Antibody variants against archaeal 50S ribosomal protein L24

The target was 50S ribosomal protein L24 from Archaea, with this sequence: MRRRKDGRGLPISPPSSSEEGWILKFGSPLSEDLRAKFKRRSVRPTVGDSVRIVRGEFRNIEGKVTKVLPKKGKVNVEGVTREKIKGGTAPAPIDASKVVVTAFNLEDKLRKRKLEGQ

The starting antibody Fv, with VH and VL each numbered sequentially, was: VH: EVQLVQSGAEVKKPGESLKISCKGSGYTFTKYIIGWVRQMPGKGLEWMGDIEPDDGETTYSEKFKVQVTISADKSISTAYLQWSSLKASDTAMYYCARIDDSNPVSGSYAMDYWGQGTLVTVSS VL: DIVMTQTPLSLSVTPGQPASISCRSSQSLQNSDGNTYLHWYLQKPGQSPQLLIYKVSNRASGVPDRFSGSGSGTDFTLKISRVEAEDVGVYYCSQTFGVPDTFGQGTKVEIK

Predicted structure:
């Protein structure tokens, strides 16, 4: 259970507040433009968001999110695959914290209202 | 006073194993990537690969991928470069460097602080 | 792999005079958001490399303002407005746009 970096912090957090930290710490940083416009530093990515990968072997590859894997904390990005040993390709899931969201998919009106109102 | 302090020079024979270290201090070790760079005698710089100490994820240059293993122990703020079987052609200076990714939105991925280097000499 | 090509490979400069080093990449180092992942390092004799310039034109902490970087796309330049004795060494350009990260061959700068 993580609340403080060096363990000097608060007593063990109540489960309800910690659940948000553990289960919902599925987030991606926003680009500078989006941070300024929406006054947020990060977002939970959704299918159709435009992203840029910022770390690892796929660094600086851009594409849209094609699938979200919230339990693993990862996303699949358009065109980001690895070759299988026996041939063919499979998606290479990327940790959500290693992609930067550069444009939102705002087709979901509820998401749009939350991002623009908050 | 960010510092990267590497283990001392090594003299080895072909076929021997070796693990060299790079200890970071003066910053939060798990917030930065550690890269390894080779410089053969009289030659330029070659990126070998890097590691994110927080989760242990590595990225290798294809040239070095099967030749070395990069690892880290974040509890002691130390990254490692190791060979299971050294060759004479591994004779070189090896640097570790901190990779600036402190801001994933605008980070440069440049190597902002370097260790002092570890000279590895492999000869029969 | 992105090939980085420096010119000249060797440069002899009178103290107090300007110096200029060119670096060319085999492909654009510019991201779609405008960031360009080109960096410059100096390795003084007997020392580790040190970062001089990151992302084309940003001086690293403690680097004197006589060092400046410029360029775009695939063509980049490091300039030293007035070379001093402490500036001798080998200068490397480097890219971190694509994996593997790569360096230029180096430009040796000497005082004559």
């Amino acid at each position: 259970m993580r609340r403080r970096k060096d363990g000097r912090g608060l007593p063990i957090s109540p489960p309800s507040s910690s659940e948000e930290g553990w289960i919902l710490k599925f987030g991606s940083p926003l680009s500078e433009d989006l941070r300024a416009k929406f006054k947020r530093r990060s977002v939970r990515p959704t299918v159709g968001d435009s992203v840029r990968i910022v770390r690892g072997e796929f660094r600086n590859i851009e594409g849209k999110v094609t699938k979200v894997l919230p339990k693993k904390g990862k996303v699949n990005v358009e065109g980001v695959t690895r070759e299988k040993i026996k041939g063919g390709t499979a998606p290479a899931p990327i940790d959500a914290s290693k992609v930067v969201v550069t444009a939102f998919n705002l087709e979901d009106k509820l998401r749009k209202r939350k991002l623009e109102g908050q | 006073e960010v510092q990267l302090v590497q283990s001392g020079a090594e003299v080895k024979k072909p076929g021997e194993s070796l693990k060299i270290s790079c200890k970071g201090s003066g910053y939060t070790f798990t917030k930065y990537i550690i890269g390894w760079v080779r410089q053969m005698p009289g030659k330029g710089l070659e990126w070998m690969g890097d590691i994110e100490p927080d989760d242990g994820e590595t990225t290798y240059s294809e040239k070095f991928k099967v030749q070395v293993t990069i690892s880290a122990d974040k509890s002691i703020s130390t990254a490692y470069l190791q060979w299971s079987s050294l060759k004479a052609s591994d004779t070189a200076m090896y640097y570790c460097a901190r990779i600036d990714d402190s801001n994933p939105v605008s980070g440069s991925y440049a190597m902002d602080y370097w260790g002092q280097g570890t000279l590895v000499t492999v000869s029969s | 792999d992105i090939v980085m090509t420096q010119t000249p490979l060797s440069l002899s400069v009178t103290p107090g005079q300007p110096a200029s080093i060119s670096c060319r990449s085999s492909q654009s180092l510019q991201n779609s958001d405008g960031n360009t992942y080109l960096h410059w390092y100096l390795q003084k004799p007997g020392q580790s490399p040190q970062l001089l310039i990151y992302k084309v034109s940003n001086r690293a902490s403690g680097v004197p303002d006589r060092f400046s970087g410029s360029g775009s796309g695939t063509d980049f330049t490091l300039k030293i407005s007035r070379v001093e004795a402490e500036d001798v060494g080998v200068y490397y350009c480097s890219q971190t746009f694509g994996v593997p990260d790569t360096f230029g061959q180096g430009t040796k700068v000497e005082i004559k």

Every structure and every statement about binding here came from a computed prediction, and none was measured.

The variant carrying VH E52D and VH D55W fell far short of the template, at this point the starting design, in predicted binding. In CDR-H2, VH Glu52 had formed salt bridges with target Arg55 and Lys98, while VH Asp55 had paired with the same lysine despite lying near the negative charge of target Asp95. The variant could not be placed reliably on the target. A shorter acid at position 52 may have lacked the reach, and tryptophan at 55 replaced a charge with bulk, but neither swap could be blamed separately. Both were dropped.

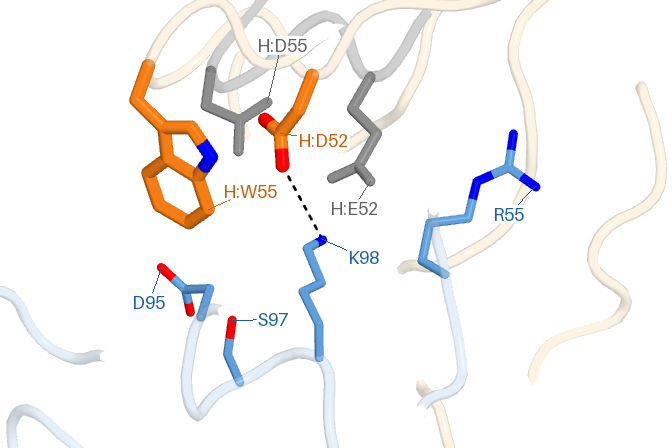
VH E52D and VH D55W, with old side chains in gray, new ones in orange, and target Arg55, Asp95, Ser97 and Lys98 in blue. Dashes in these pictures mark polar contacts in a single prediction; the discussion ignores those that don't recur across predictions.

When VL T96S was introduced, predicted binding weakened sharply. VL Thr96 in CDR-L3 had hydrogen bonded through its backbone to target Arg59, and the serine version gave no dependable model of the complex. Serine has the same backbone, so that contact alone did not explain the loss. The branched side chain of threonine may have helped hold the loop in shape, and the template kept it.

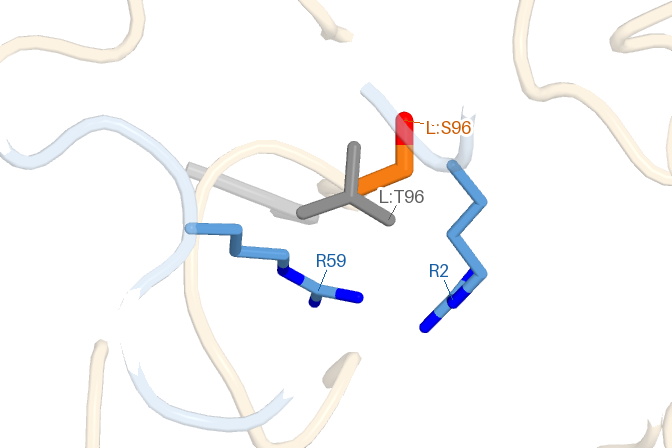
VL T96S, shown with target Arg2 and Arg59.

With VL N31D applied, modelled binding stayed about flat. VL Asn31 in CDR-L1 had rested against target Arg52 and hydrogen bonded to target Asn60. Aspartate still lay against the arginine and now formed a salt bridge with it, but gave up the hydrogen bond. Elsewhere, VH Ile33 came into contact with target Arg55, while VH Asp101 lost its backbone hydrogen bond to that residue. The gains and losses appeared to cancel, and the swap was not carried forward.

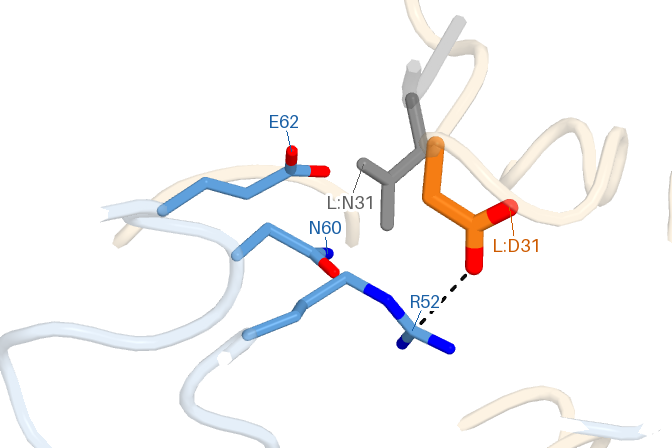
VL N31D, shown with target Arg52, Asn60 and Glu62.

The VL G98R variant outperformed the template in predicted binding. VL Gly98 in CDR-L3 had only grazed target Arg59, whereas arginine lay against target Asn60 and hydrogen bonded to its backbone. The benefit probably came from placing a far-reaching guanidinium group, a good hydrogen bond donor, where there had been no side chain, since no salt bridge was involved. This variant became the template.

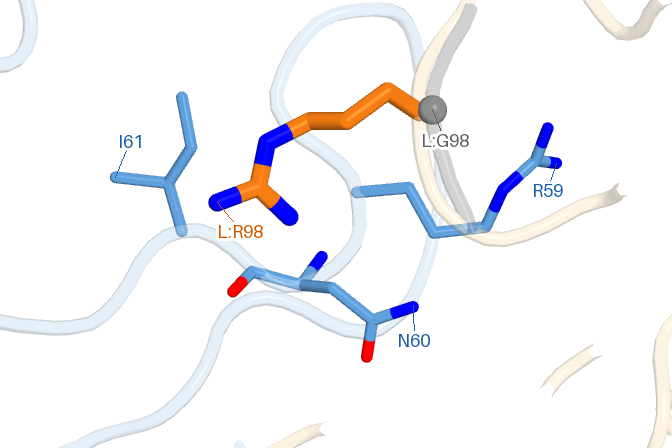
VL G98R, shown with target Arg59, Asn60 and Ile61.

Introducing VL V99Y greatly weakened predicted binding. VL Val99, also in CDR-L3, had sat against target Glu57, and with tyrosine there was no trustworthy bound arrangement to inspect. A likely reading was that the space suited a compact side chain and could not take an aromatic ring. Valine was retained.

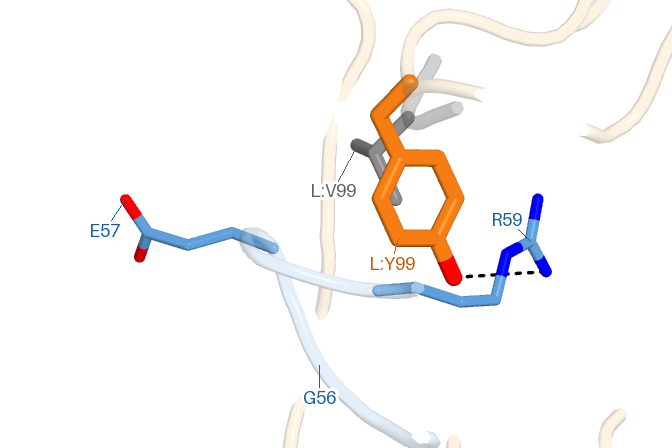
VL V99Y, shown with target Gly56, Glu57 and Arg59.

When VH Y109D and VL R98Y were applied together, computed binding went down steeply. VH Tyr109 in CDR-H3 had contacted target Val54, Arg55 and Arg59 and hydrogen bonded to the valine's backbone, while VL Arg98 had held target Asn60. The variant's position on the target was uncertain. Aspartate might seem a natural partner for the nearby arginines, but it lacks the broad surface and reach of tyrosine, and a ring at VL position 98 may have been unable to copy the arginine's hydrogen bond. Either swap could have done the damage, and neither was kept.

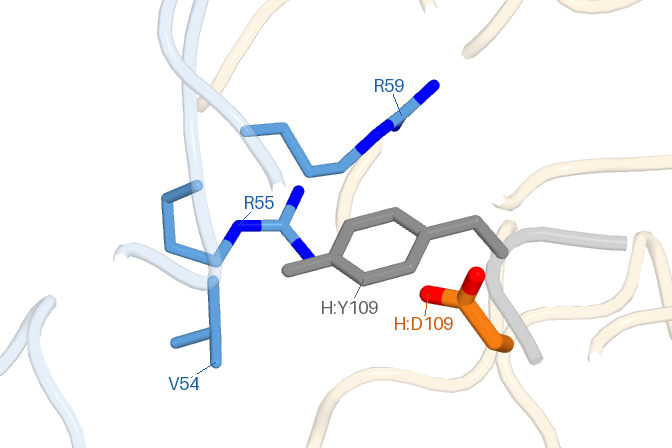
VH Y109D, shown with target Val54, Arg55 and Arg59.

The VH I33T variant's predicted binding surpassed the template's. Neither isoleucine nor threonine at this CDR-H1 position touched the target consistently, so the effect seemed indirect. VH Asp50 gained a salt bridge with target Arg59, while VH Tyr109 ceased to lean on target Arg55. The smaller, more polar threonine may have given the neighbouring charged groups room to pair. The swap joined VL G98R in the template.

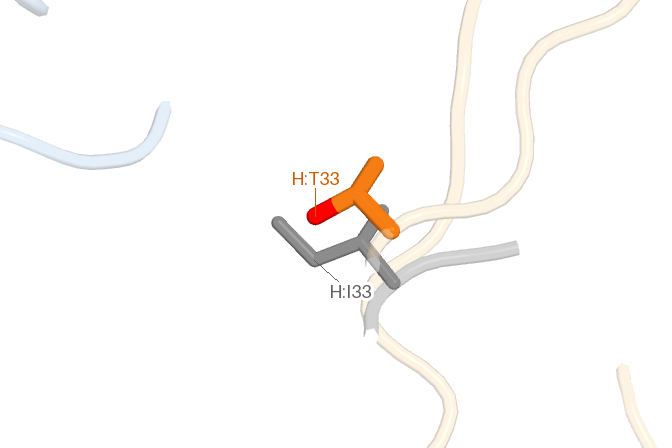
VH I33T, with no target residue near enough to be drawn.

With VH K31E and VH T59A introduced, predicted binding weakened. In CDR-H1, VH Lys31 had only brushed target Arg55, and the glutamate reached it through a backbone hydrogen bond without forming a salt bridge. In CDR-H2, VH Ala59 still touched target Glu57 as the threonine had. Further away, VH Val105 lost its backbone hydrogen bond to target Arg52. That loss, or the removal of the threonine's hydroxyl and methyl groups, may have outweighed the new bond, but the effects of the swaps could not be separated. The template was unchanged.

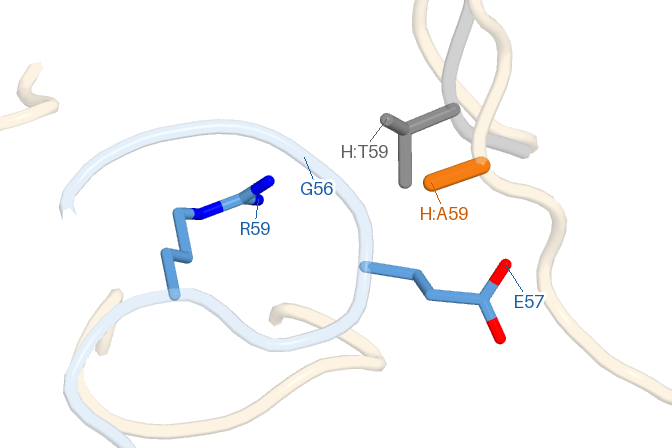
VH T59A, shown with target Gly56, Glu57 and Arg59.

The variant combining VL S32Y and VL R98F underperformed the template by a wide margin in modelled binding. VL Ser32 in CDR-L1 had hydrogen bonded to target Glu62, and VL Arg98 to the backbone of target Asn60. No reliable complex emerged after the swaps. The phenylalanine side chain cannot donate such a bond, and tyrosine carries its hydroxyl much further out than serine does, so either or both may have disrupted this polar patch. The pair was set aside.

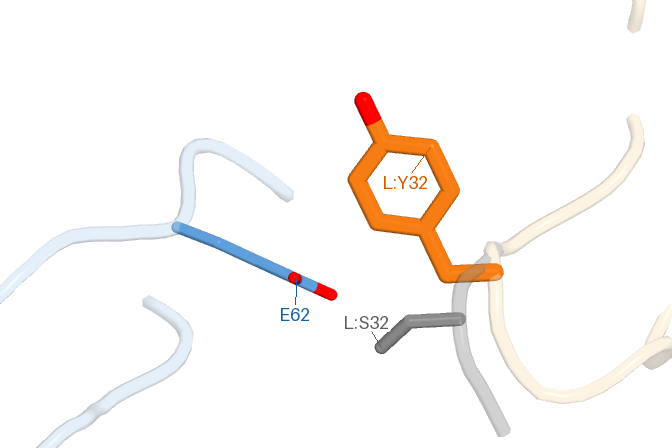
VL S32Y, shown with target Glu62.

Once VL N31Y was introduced, predicted binding became much weaker. In this template VL Asn31 made only glancing contact with target Arg52, Asn60 and Glu62. Tyrosine pressed against target Arg52 and Glu62 and hydrogen bonded to the latter. Nearby, VL Tyr37 traded its contact with target Asn60 for a hydrogen bond to target Arg52, VL Arg98 settled against target Asn60, and the VL Thr96 backbone bonded to target Arg59. However, VH Asp50 lost its salt bridge with target Arg59, and VH Val105 its backbone bond to target Arg52. The ring may have shifted the fit toward VL at the expense of VH, so richer local contacts were a poor guide to the whole interface. Asparagine stayed.

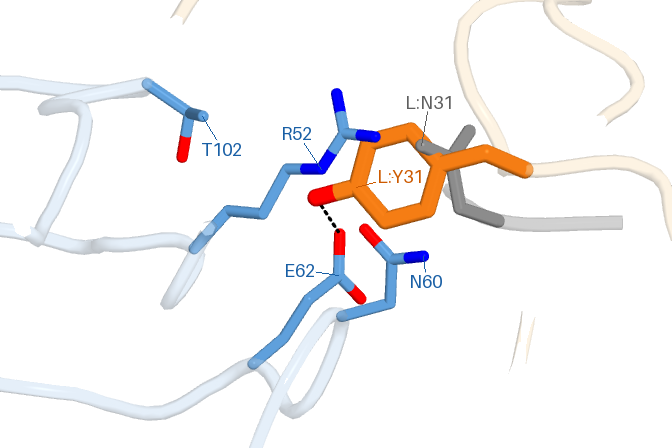
VL N31Y, shown with target Arg52, Asn60, Glu62 and Thr102.

Applying VH E57A left computed binding roughly level. VH Glu57 in CDR-H2 had formed a salt bridge with target Lys98, which alanine scarcely reached. The VH Asp50 salt bridge, the VH Val105 backbone bond and the packing of VH Tyr109 against target Val54 also went, while VL Thr96 gained a backbone hydrogen bond to target Arg59. These contacts did not readily explain the neutral result, although VH Glu52 and Asp55 may have been sufficient partners for the lysine. The swap was not adopted.

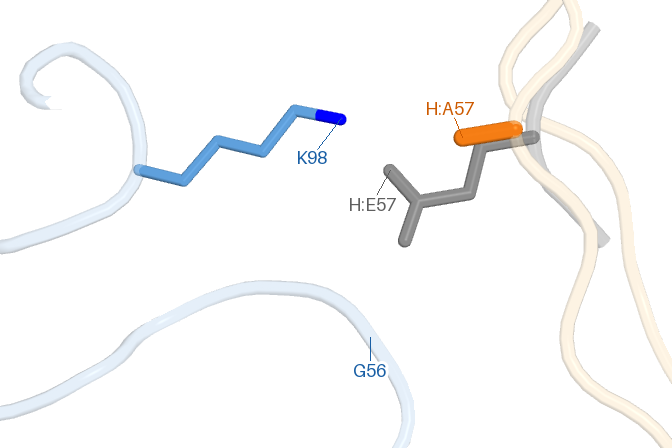
VH E57A, shown with target Gly56 and Lys98.

The VH G56S variant's predicted binding paralleled the template's. Neither residue at this CDR-H2 position made lasting contact with the target, and the other contacts did not change. The loop apparently tolerated a small side chain without gaining from it, and the template kept glycine.

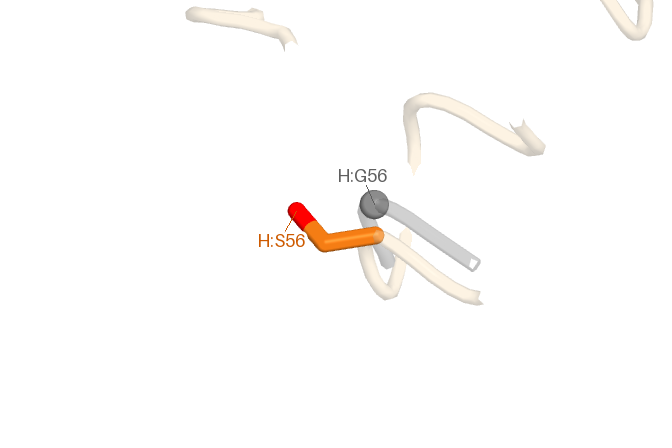
VH G56S, with no target residue within drawing range.

Introducing VL R98K weakened predicted binding. VL Arg98 had hydrogen bonded to the backbone of target Asn60, but lysine found no consistent partner on the target. VL Tyr37 also came away from target Asn60, and VH Val105 lost its backbone bond to target Arg52. Since both side chains are positive, the position seemed to depend on arginine's longer reach and flat hydrogen bonding group more than on charge alone. The template kept arginine.

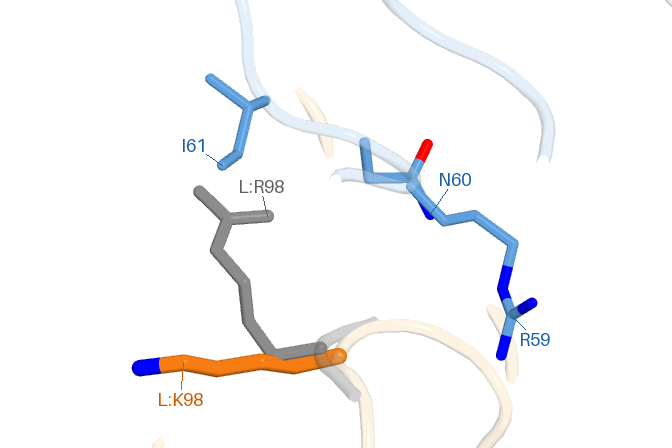
VL R98K, shown with target Arg59, Asn60 and Ile61.

When VH S106N and VL D33E were applied, predicted binding went up. VH Ser106 in CDR-H3 had lacked a stable partner, whereas asparagine hydrogen bonded to Glu32 in a target helix. VL Asp33 in CDR-L1 only just reached target Arg52 in this template. The longer glutamate formed a salt bridge with it and rested on target Thr102, though it also approached the like charge of target Glu62. In addition, VH Thr59 hydrogen bonded to the backbone of target Glu57 and the VL Ser32 backbone to target Glu62, while VH Val105 lost touch with target Val100. Extra reach plausibly helped at both positions, but neither swap was tested alone. Both entered the template.

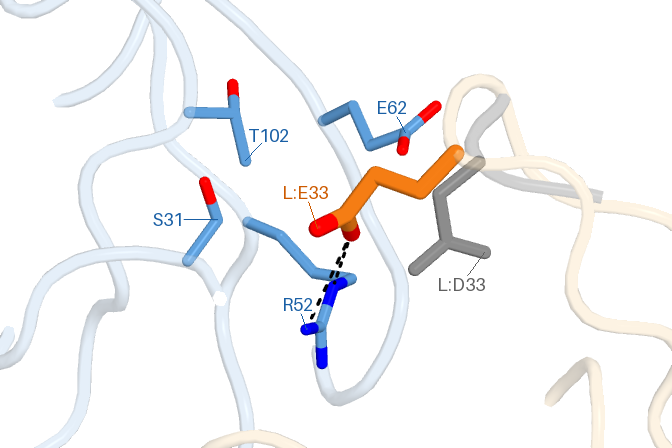
VL D33E, shown with target Ser31, Arg52, Glu62 and Thr102.

The best design of the series carried VH I33T, VH S106N, VL D33E and VL G98R. It ranked far above the starting design in predicted binding, and its interface was modelled with confidence. Its sequence was: VH: EVQLVQSGAEVKKPGESLKISCKGSGYTFTKYTIGWVRQMPGKGLEWMGDIEPDDGETTYSEKFKVQVTISADKSISTAYLQWSSLKASDTAMYYCARIDDSNPVNGSYAMDYWGQGTLVTVSS VL: DIVMTQTPLSLSVTPGQPASISCRSSQSLQNSEGNTYLHWYLQKPGQSPQLLIYKVSNRASGVPDRFSGSGSGTDFTLKISRVEAEDVGVYYCSQTFRVPDTFGQGTKVEIK

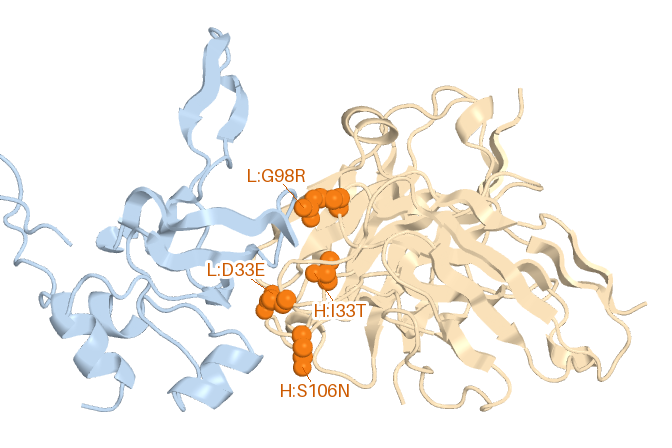
The whole final complex, with the target in pale blue, the antibody in pale orange and the side chains that differ from the start as orange spheres.

Overall, the predictions favored acids facing the target's basic residues: VH Glu52 and Asp101 at target Arg55, VH Glu52 and Asp55 at target Lys98, VH Asp50 and VL Asp101 at target Arg59, and VL Glu33 at target Arg52. Along the target stretch from Val54 to Asn60, they favored arginine at VL 98 for its hydrogen bond to the target backbone, with compact, branched threonine and valine at VL 96 and 99. Just outside the contact surface, they preferred threonine to isoleucine at VH 33. The best model also used the ring of VH Tyr109 and the small polar side chains of VH Thr59, VH Asn106 and VL Ser32, though these positions were only varied in pairs. VH 56 and 57 tolerated small residues. The predictions argued against tyrosine at VL 31 or 99, serine at VL 96 and lysine at VL 98. On the weaker evidence of paired swaps, they also argued against shortening VH Glu52 or placing aromatic rings at VH 55, VL 32 or VL 98.